Target, a response regulator containing a CheY-like receiver, from Microcella: MAAPDRPATVVVADDDDLVRTVLRMALSSMSLTVREAADSRALAAAVDDGAVDLTILDISIPGPGLAANVALVREAAPDARILILSGDTEVPASEAPLIDDFARKPIDLDELRSRVSHLLGTPSASTP
Starting design, a 64-residue minibinder: RPPPPPPFYFVDADDVEDSEESLRRYARRLAETFASYLPEPGATVTLFVRDKNGRAVTARGTKQ

Computed backbone of the complex, before any changes:
Amino acid sequence: MAAPDRPATVVVADDDDLVRTVLRMALSSMSLTVREAADSRALAAAVDDGAVDLTILDISIPGPGLAANVALVREAAPDARILILSGDTEVPASEAPLIDDFARKPIDLDELRSRVSHLLGTPSASTP
Amino acid sequence: RPPPPPPFYFVDADDVEDSEESLRRYARRLAETFASYLPEPGATVTLFVRDKNGRAVTARGTKQ
């Protein structure tokens, strides 16, 4: 049963304040709750602050590295999906099975919204 | 048929230093960053950016 009785919660984790703001603005049309994190400590806090449905995680966010960041998200929010964003760094083969999607920055914002909708498991458009 | 209007966004910039120069610099950089995420060269975005003191500026970014 799909009941849209509350907005999905998305964490946006990127140390670039401008990129993080662009991503939040791009998602604003989707009726989501967005939490922001600029480093791994803030990421940990954001995923512990209640239910999280998706984490959009910059691969180079300051902290203990991709593998540790993925692990902390999985531990705190085991049902959350993980989308990795990267400018140039590839996801290591050992981490690829542990994440749900990967995309290069900059990503077309329509494509970003489409991937987010897919990862949240909802229809792309609601019909009133 | 009219072309679609360029997208624009309202942005609250509550953490920017309290000066017009700082707000304009922030807005310009944000518009440039946003424009880099647009699908094709020449595409534009317009931002209306307001700080916590009610000062507001407009900035436009163009995808290179």

Where do these two chains meet? On the target, the site is one face of a helix, running from Leu18 to Met25, together with the loop Lys105 to Asp108 and the neighbouring Leu109. On the binder, most of the work falls to helix 1. Tyr26, Arg29, Leu30 and Thr33 lie against the target's Leu18, with Leu30 also on Thr21 and Thr33 also on Val19 and Val22. Further along, Phe34 covers Val22, Met25 and Leu109, and Tyr37 reaches Val22, Pro106, Ile107 and Leu109. From strand 1, Tyr9 and Val11 rest on Met25. Structures and outcomes here are computed, not measured: a structure prediction model's confidence in the interface stands in for the effect of each change. The design that each variant is built on and compared with is called the template.

Is binding to the target preserved, improved, or reduced following Y9V, T33W and Y37V? In the template, Tyr9 sits on the target's Met25, Thr33 nestles among Leu18, Val19 and Val22, and Tyr37 spans Val22, Pro106, Ile107 and Leu109.
Prediction: Reduced, by a wide margin, so the template stays. The model no longer places the binder with confidence, and new contacts cannot be read. Perhaps a bulky Trp33 crowds the helix while Val37 is too small to replace a tyrosine, but the three mutations are not separated.

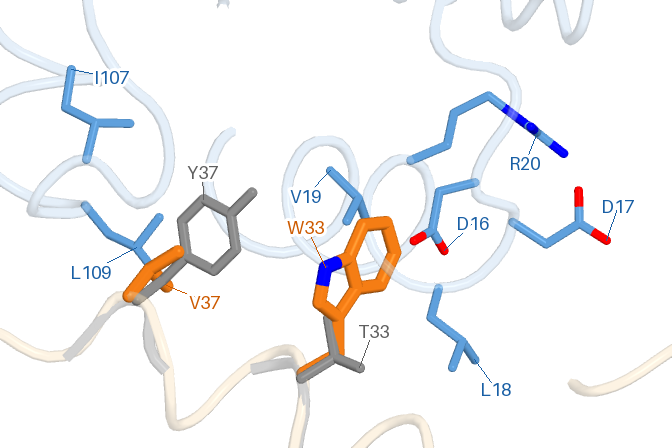
Mutations T33W and Y37V, with the old side chains in gray, the new ones in orange and target residues, including Leu18, Val19 and Leu109, in blue; the variant is laid onto the template's pose. Only one of the repeated predictions is pictured each time, with dashes for its possible hydrogen bonds; a bond that most other predictions lack is treated as absent in the text.

Is the F34Y, S36L, E40V variant a weaker or stronger partner for the target? Phe34 covers the target's Val22, Met25 and Leu109. Ser36, also on helix 1, only brushes Pro106, and Glu40, in the loop beyond, has no steady contact.
Prediction: Stronger, it appears, and plainly so; this variant becomes the template. Tyr34 keeps all three of its predecessor's contacts, Leu36 now packs against Pro106, and Val40 still touches nothing steadily. Arg29 loosens its hold on Leu18. The larger nonpolar side chain at 36 may help, though the gain belongs to the set.

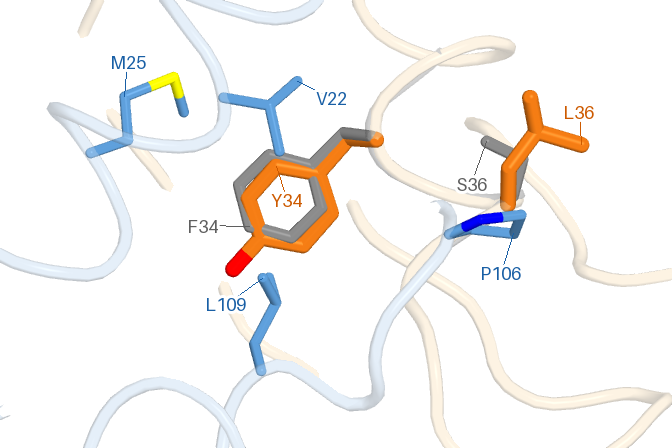
Mutations F34Y and S36L beside the target's Val22, Met25, Pro106 and Leu109.

Give a verdict on R29Y with L30M: tighter, looser, or same binding? These are neighbours on helix 1. Arg29 now makes only slight contact with the target's Leu18, while Leu30 packs against Leu18 and Thr21.
Prediction: Looser, by a large margin; the template stands. The pose is too uncertain to yield contacts. Methionine is nonpolar like leucine but more flexible, so it may fill the same spot less well; the change at 29 could matter equally.

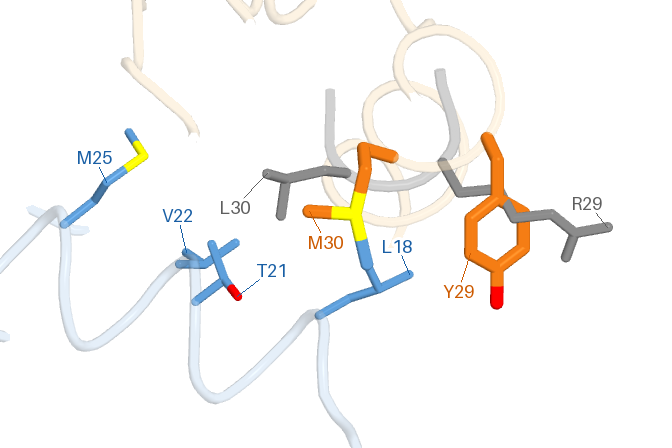
Mutations R29Y and L30M near the target's Leu18, Thr21, Val22 and Met25.

After Y9T, L30V and Y34F, does the binder bind the target more or less avidly? Tyr9 lies on the target's Met25, Leu30 on Leu18 and Thr21, and Tyr34 on Val22, Met25 and Leu109.
Prediction: Much less avidly, it seems, and the template is kept. Thr9 and Phe34 hold the same contacts as before, and Arg29 even regains Leu18. Val30, however, only grazes Leu18, Thr21, Val22 and Met25. A shorter side chain at 30 is a likely weakness, although the other two mutations may share in the loss.

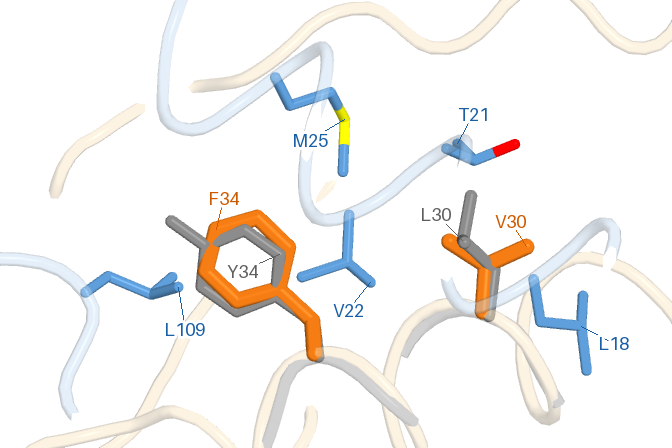
Mutations L30V and Y34F against the target's Leu18, Thr21, Val22, Met25 and Leu109.

Is binding to the target preserved, improved, or reduced following V11P, L30A and L36K? Val11, on strand 1, packs against the target's Met25; Leu30 packs against Leu18 and Thr21; Leu36 packs against Pro106.
Prediction: Reduced, and heavily; the template is unchanged. No dependable pose emerges. All three mutations remove something plausible: proline fits poorly within a strand, alanine is small, and lysine puts a charge where a nonpolar side chain met a proline. Which one matters most remains open.

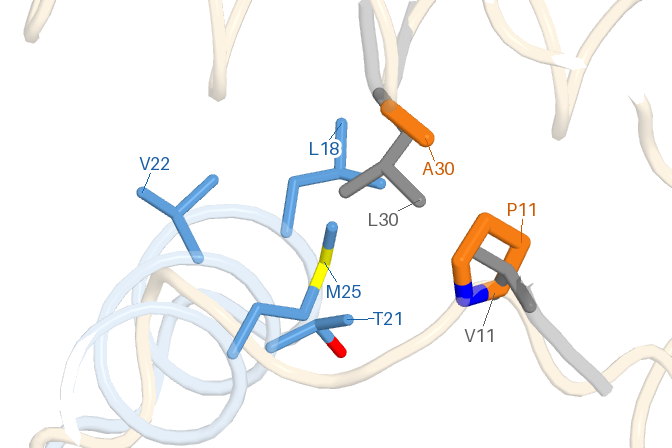
Mutations V11P and L30A near the target's Leu18, Thr21, Val22 and Met25, with the variant laid onto the template's pose.

Is the Y26L, R29K, L30V variant a weaker or stronger partner for the target? All three positions lie on helix 1 and face Leu18: Tyr26 packs on it, Arg29 grazes it, and Leu30 covers it along with Thr21.
Prediction: Weaker, it appears, by a large step, and the template remains. Leu26 only skims Leu18. Lys29 packs there more firmly than arginine did, and Val30 keeps Leu18 but gives up Thr21. The likely cost is lost bulk at 26 and 30, which the better contact from lysine does not repay.

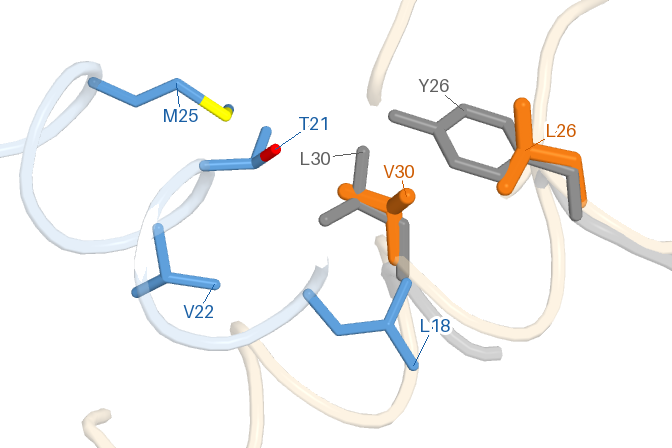
Mutations Y26L and L30V facing the target's Leu18, Thr21, Val22 and Met25.

Give a verdict on T33V, L36A and P39D: tighter, looser, or same binding? Thr33 packs on the target's Leu18, Val19 and Val22, Leu36 on Pro106, and Pro39, in the loop after helix 1, comes into light contact with Asp108.
Prediction: Looser, by a wide margin, so the template carries on. Val33 keeps every contact of the threonine, and Arg29 packs on Leu18 again. Ala36, though, hardly reaches Pro106, and Asp39 presses against Asp108 with Asp110 close by. Like charges repel, which may be part of the penalty.

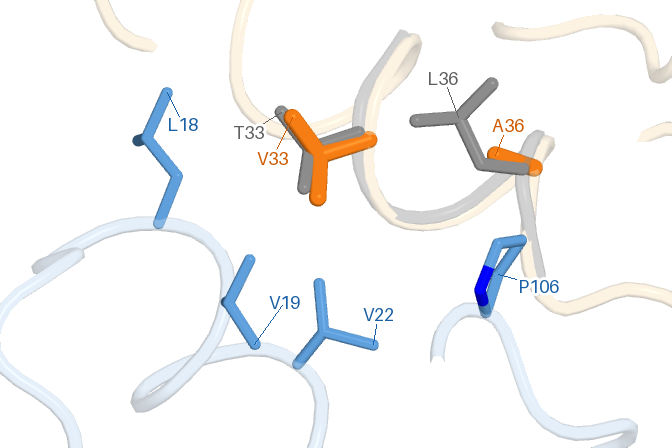
Mutations T33V and L36A beside the target's Leu18, Val19, Val22 and Pro106.

After F8E and Y9E, does the binder bind the target more or less avidly? Both residues are on strand 1. Phe8 has no steady contact with the target, while Tyr9 packs on Met25.
Prediction: More avidly, it seems, a plain gain, and this variant becomes the template. Glu8 still makes no steady contact, and Glu9 still packs on Met25. The contacts alone do not explain the improvement; possibly charged side chains simply suit a water-exposed edge better than two aromatic ones.

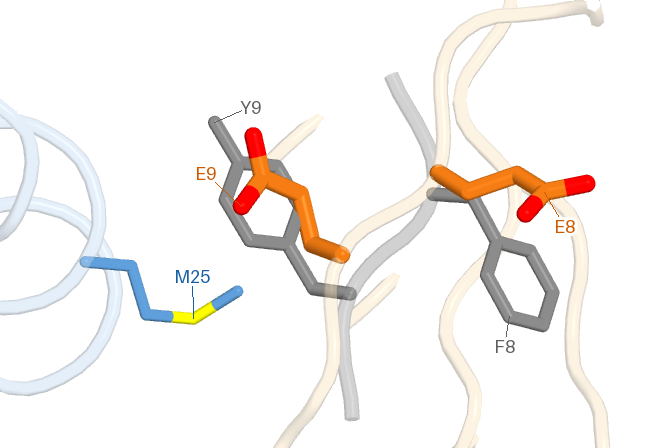
Mutations F8E and Y9E, with the target's Met25.

Is binding to the target preserved, improved, or reduced following L30R, Y34L and L47A? Leu30 packs on the target's Leu18 and Thr21, Tyr34 on Val22, Met25 and Leu109, and Leu47, on strand 2, touches Met25 lightly.
Prediction: Reduced, by a large margin; the template holds. The binder's placement becomes unreliable. A charged arginine in place of Leu30, amid largely nonpolar contacts, is a reasonable suspect, but Tyr34 also loses its aromatic ring here.

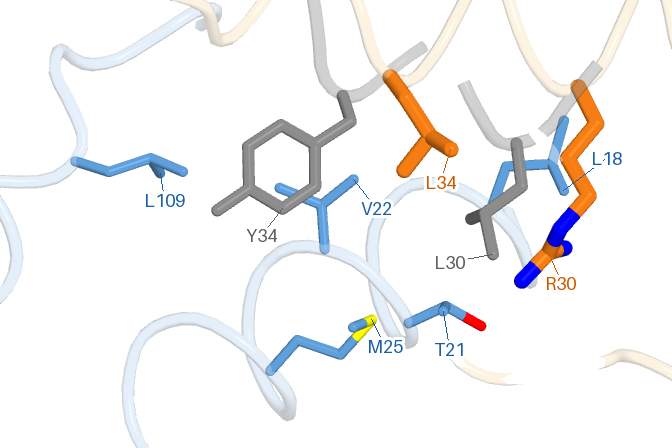
Mutations L30R and Y34L near the target's Leu18, Thr21, Val22, Met25 and Leu109.

Is the R25Y, T44S, G61A variant a weaker or stronger partner for the target? Arg25 is on helix 1, Thr44 on strand 2 and Gly61 on strand 3, and none has a steady contact with the target.
Prediction: Apparently neither, and the template is retained. The replacements make no steady contact either. Changes away from the interface would be expected to matter little, and that fits.

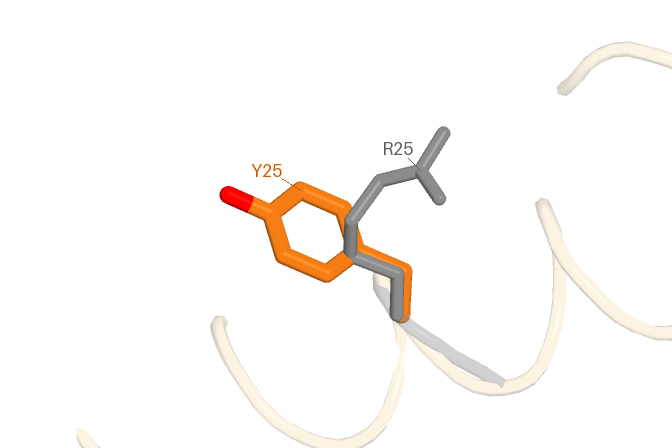
Mutation R25Y, with no target residue close enough to be drawn.

Give a verdict on L30F, Y34H and L47N: tighter, looser, or same binding? The old residues are Leu30 on the target's Leu18 and Thr21, Tyr34 on Val22, Met25 and Leu109, and Leu47 lightly against Met25.
Prediction: Looser, and greatly so; the template does not change. The pose cannot be trusted. Phe30 is nonpolar but larger than leucine, which suggests that greasiness alone may not satisfy this position, while His34 and Asn47 are more polar than what they replace.

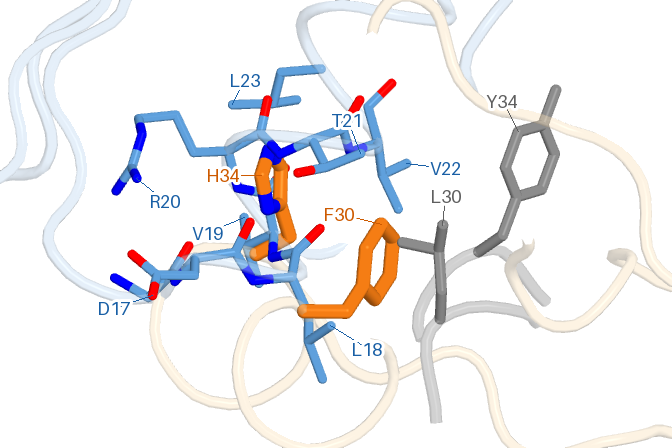
Mutations L30F and Y34H around the target's Leu18, Thr21 and Val22, with the variant laid onto the template's pose.

After R29L, L30M and L47Y, does the binder bind the target more or less avidly? Arg29 grazes the target's Leu18, Leu30 packs on Leu18 and Thr21, and Leu47 lightly touches Met25.
Prediction: Far less avidly, it seems, and the template stays put. Again the model settles on no reliable arrangement. Met30 may be a poorer filler than leucine, and Leu29 gives up a charge that could favour water at the rim; neither effect is isolated.

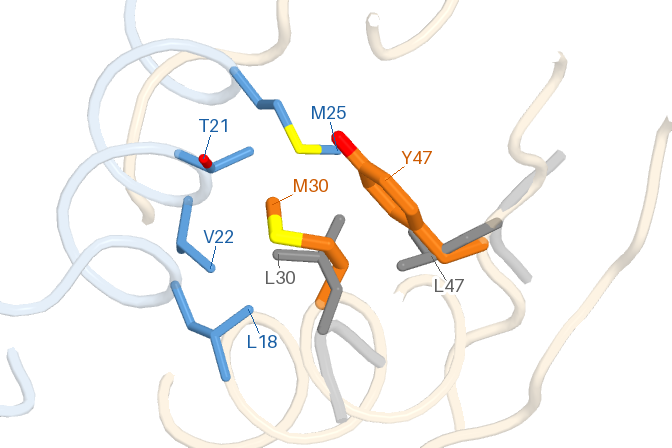
Mutations L30M and L47Y near the target's Leu18, Thr21, Val22 and Met25, with the variant laid onto the template's pose.

Is binding to the target preserved, improved, or reduced following P7V, F10A and A56V? Pro7 and Phe10 are on strand 1 and Ala56 is on strand 3. None of them steadily contacts the target.
Prediction: Improved, plainly, and this variant becomes the template. Val7 and Val56 remain out of contact, and Ala10 gains only a faint touch on Met25. So slight a change at the interface does not account for the gain; an effect within the binder itself is possible.

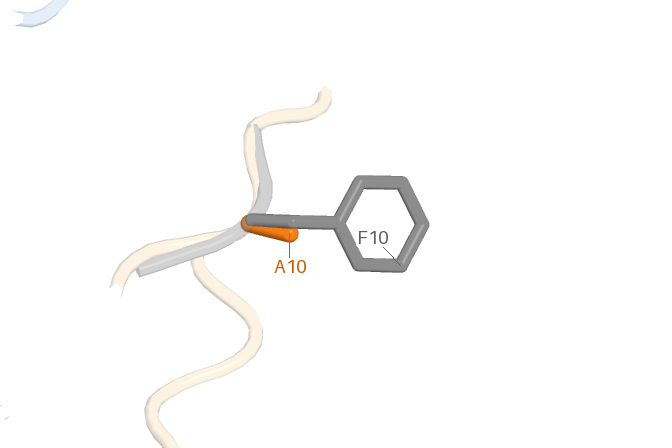
Mutation F10A, with no target residue close enough to be drawn.

Is the A10N, Y26F, L47K variant a weaker or stronger partner for the target? Ala10 and Leu47 each touch the target's Met25 lightly, and Tyr26 packs on Leu18.
Prediction: Weaker, it appears, by a large margin, so the template is kept. No contacts can be read from the uncertain pose. Phe26 differs from tyrosine only by a hydroxyl, so that group may matter, but Asn10 and Lys47 also bring polarity close to a nonpolar methionine.

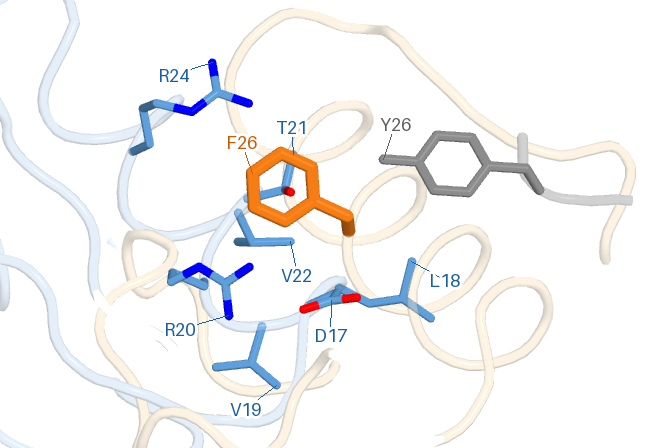
Mutation Y26F around the target's Leu18, Val19 and Val22, with the variant laid onto the template's pose.

Give a verdict on R29V, T33I and Y34W: tighter, looser, or same binding? Arg29 skims the target's Leu18, Thr33 packs on Leu18, Val19 and Val22, and Tyr34 covers Val22, Met25 and Leu109.
Prediction: Looser, by a wide margin; the template remains. The binder has no trustworthy placement. Ile33 and Trp34 are both larger than the residues they replace, so crowding is a fair guess in a stretch that already fits closely.

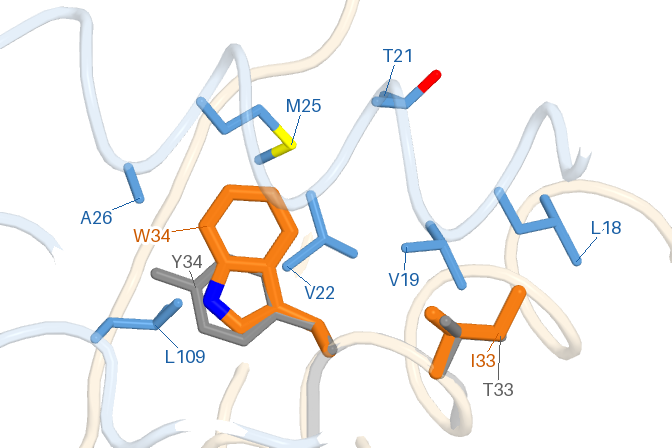
Mutations T33I and Y34W near the target's Leu18, Val19, Val22, Met25 and Leu109, with the variant laid onto the template's pose.

After L30Y and P39H, does the binder bind the target more or less avidly? Leu30 packs on the target's Leu18 and Thr21, and Pro39 lightly touches Asp108.
Prediction: Much less avidly, it seems, and the template stands. Yet the contacts look richer: Tyr30 keeps Leu18 and Thr21 and adds Val22, while His39 packs on Asp108 and forms a hydrogen bond with it. The contacts do not explain the loss; a tyrosine may simply be too large or too polar at 30.

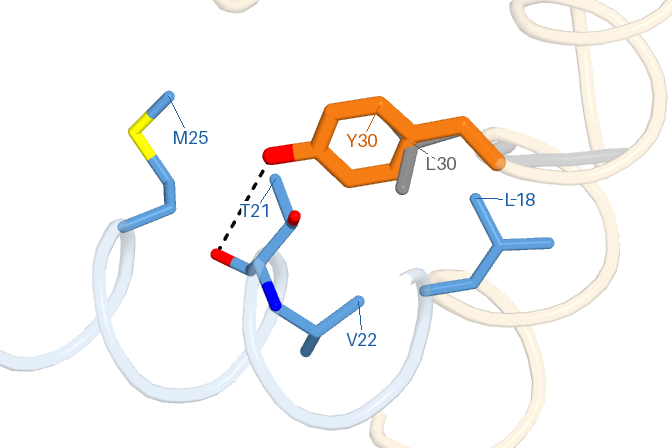
Mutation L30Y against the target's Leu18, Thr21, Val22 and Met25.

Is binding to the target preserved, improved, or reduced following R29V, L30W and P39K? Arg29 grazes the target's Leu18, Leu30 packs on Leu18 and Thr21, and Pro39 makes light contact with Asp108.
Prediction: Reduced, severely; the template is unchanged. The model gives no firm pose. Lys39 could in principle attract Asp108, but any such benefit does not rescue the set, and the great bulk of Trp30 is a plausible obstacle.

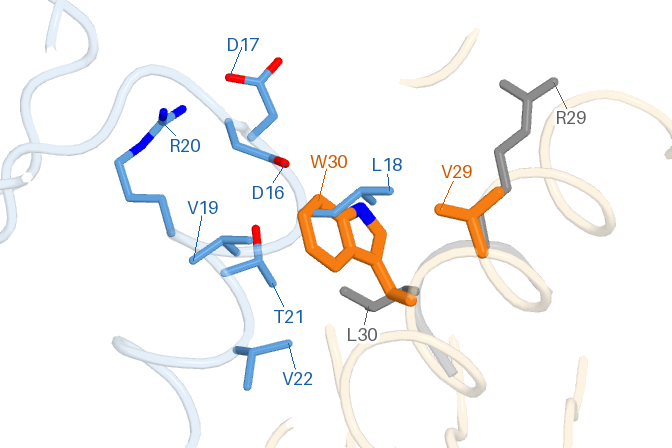
Mutations R29V and L30W around the target's Leu18, Val19, Thr21 and Val22, with the variant laid onto the template's pose.

Is the E9G, T33R, P39F variant a weaker or stronger partner for the target? Glu9 packs on the target's Met25, Thr33 on Leu18, Val19 and Val22, and Pro39 lightly touches Asp108.
Prediction: Weaker, it appears, by a large step, and the template holds. Contacts are again unreadable. Arg33 would bring length and charge to a spot lined by three nonpolar residues, a likely problem, while Gly9 has no side chain with which to cover Met25.

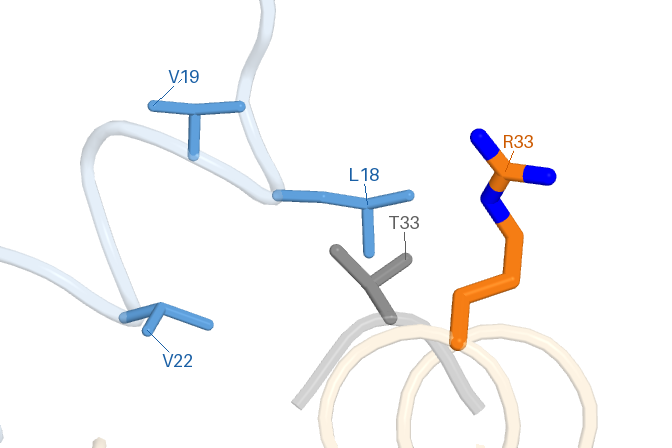
Mutation T33R facing the target's Leu18, Val19 and Val22.

Give a verdict on A10L, L30Y and L47I: tighter, looser, or same binding? Ala10 and Leu47 lightly touch the target's Met25, and Leu30 packs on Leu18 and Thr21.
Prediction: Looser, by a large margin, so the template stays. Tyr30 again adds Val22 to its contacts, and Leu10 still only brushes Met25, but Ile47 loses its steady touch. Elsewhere, Glu9 and Val11 come away from Met25, and Thr33 from Val22. The added bulk may shift the binder, trading several contacts for one.

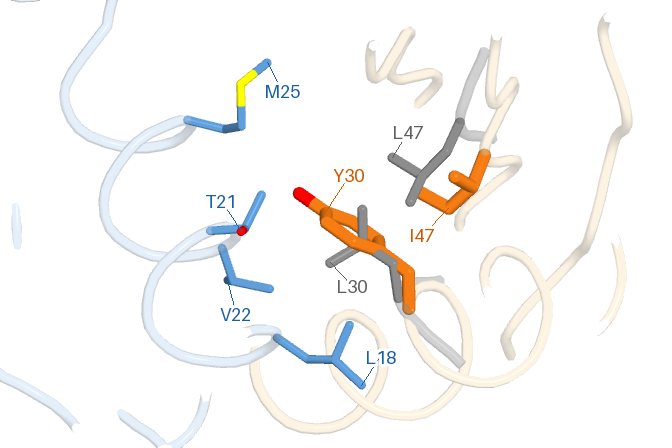
Mutations L30Y and L47I near the target's Leu18, Thr21, Val22 and Met25.

The best design overall is therefore the template set by P7V, F10A and A56V, which also carries F34Y, S36L, E40V, F8E and Y9E. It is predicted to be far better than the starting design, with a confidently modelled interface.
Final design: RPPPPPVEEAVDADDVEDSEESLRRYARRLAETYALYLPVPGATVTLFVRDKNGRVVTARGTKQ

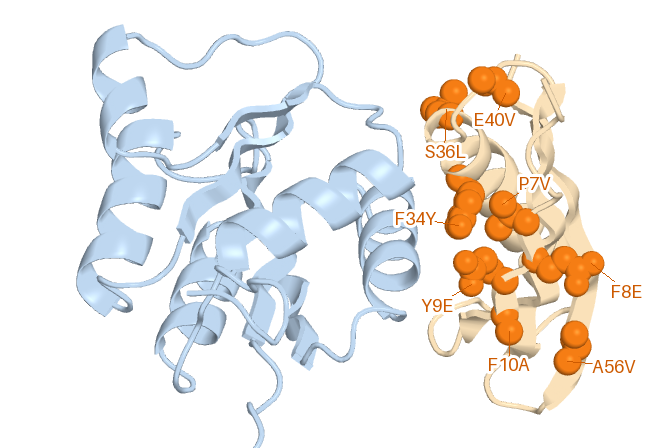
The whole final complex, with the target in pale blue, the binder in pale orange and the side chains that differ from the start as orange spheres.

What, then, does this target want from a binder? The predictions favor a helix laid along Leu18 to Met25, with mostly nonpolar and aromatic side chains facing it. Leu30 is the most heavily tested position: smaller, larger, more flexible and charged replacements all coincide with large predicted losses, though always alongside other mutations. Keeping leucine there is the safest reading. Thr33 meets Leu18, Val19 and Val22, and favors a compact side chain; even valine, which keeps the contacts, appears only in a losing set.

Tyrosine is favored at 26, over Leu18, and at 34, over Val22, Met25 and Leu109. Tyr37 is worth keeping too: it packs on Val22, Pro106, Ile107 and Leu109, and its backbone hydrogen-bonds with the backbone of Leu109. At 36, leucine covers Pro106, where alanine and lysine both accompany losses. Arg29 touches the target only lightly in the template, yet no set that replaces it does well.

On strand 1, Val11 and Glu9 cover Met25, and glutamate at 8 and 9 arrives with a predicted gain. Near Asp108, an added acid is best avoided, but a histidine or lysine at 39 brings no predicted benefit in the sets tried. Positions far from the target, such as 25, 44 and 61, tolerate change together. Above all, more contacts do not guarantee a better prediction, and since most mutations come in groups, each of these preferences deserves a test on its own.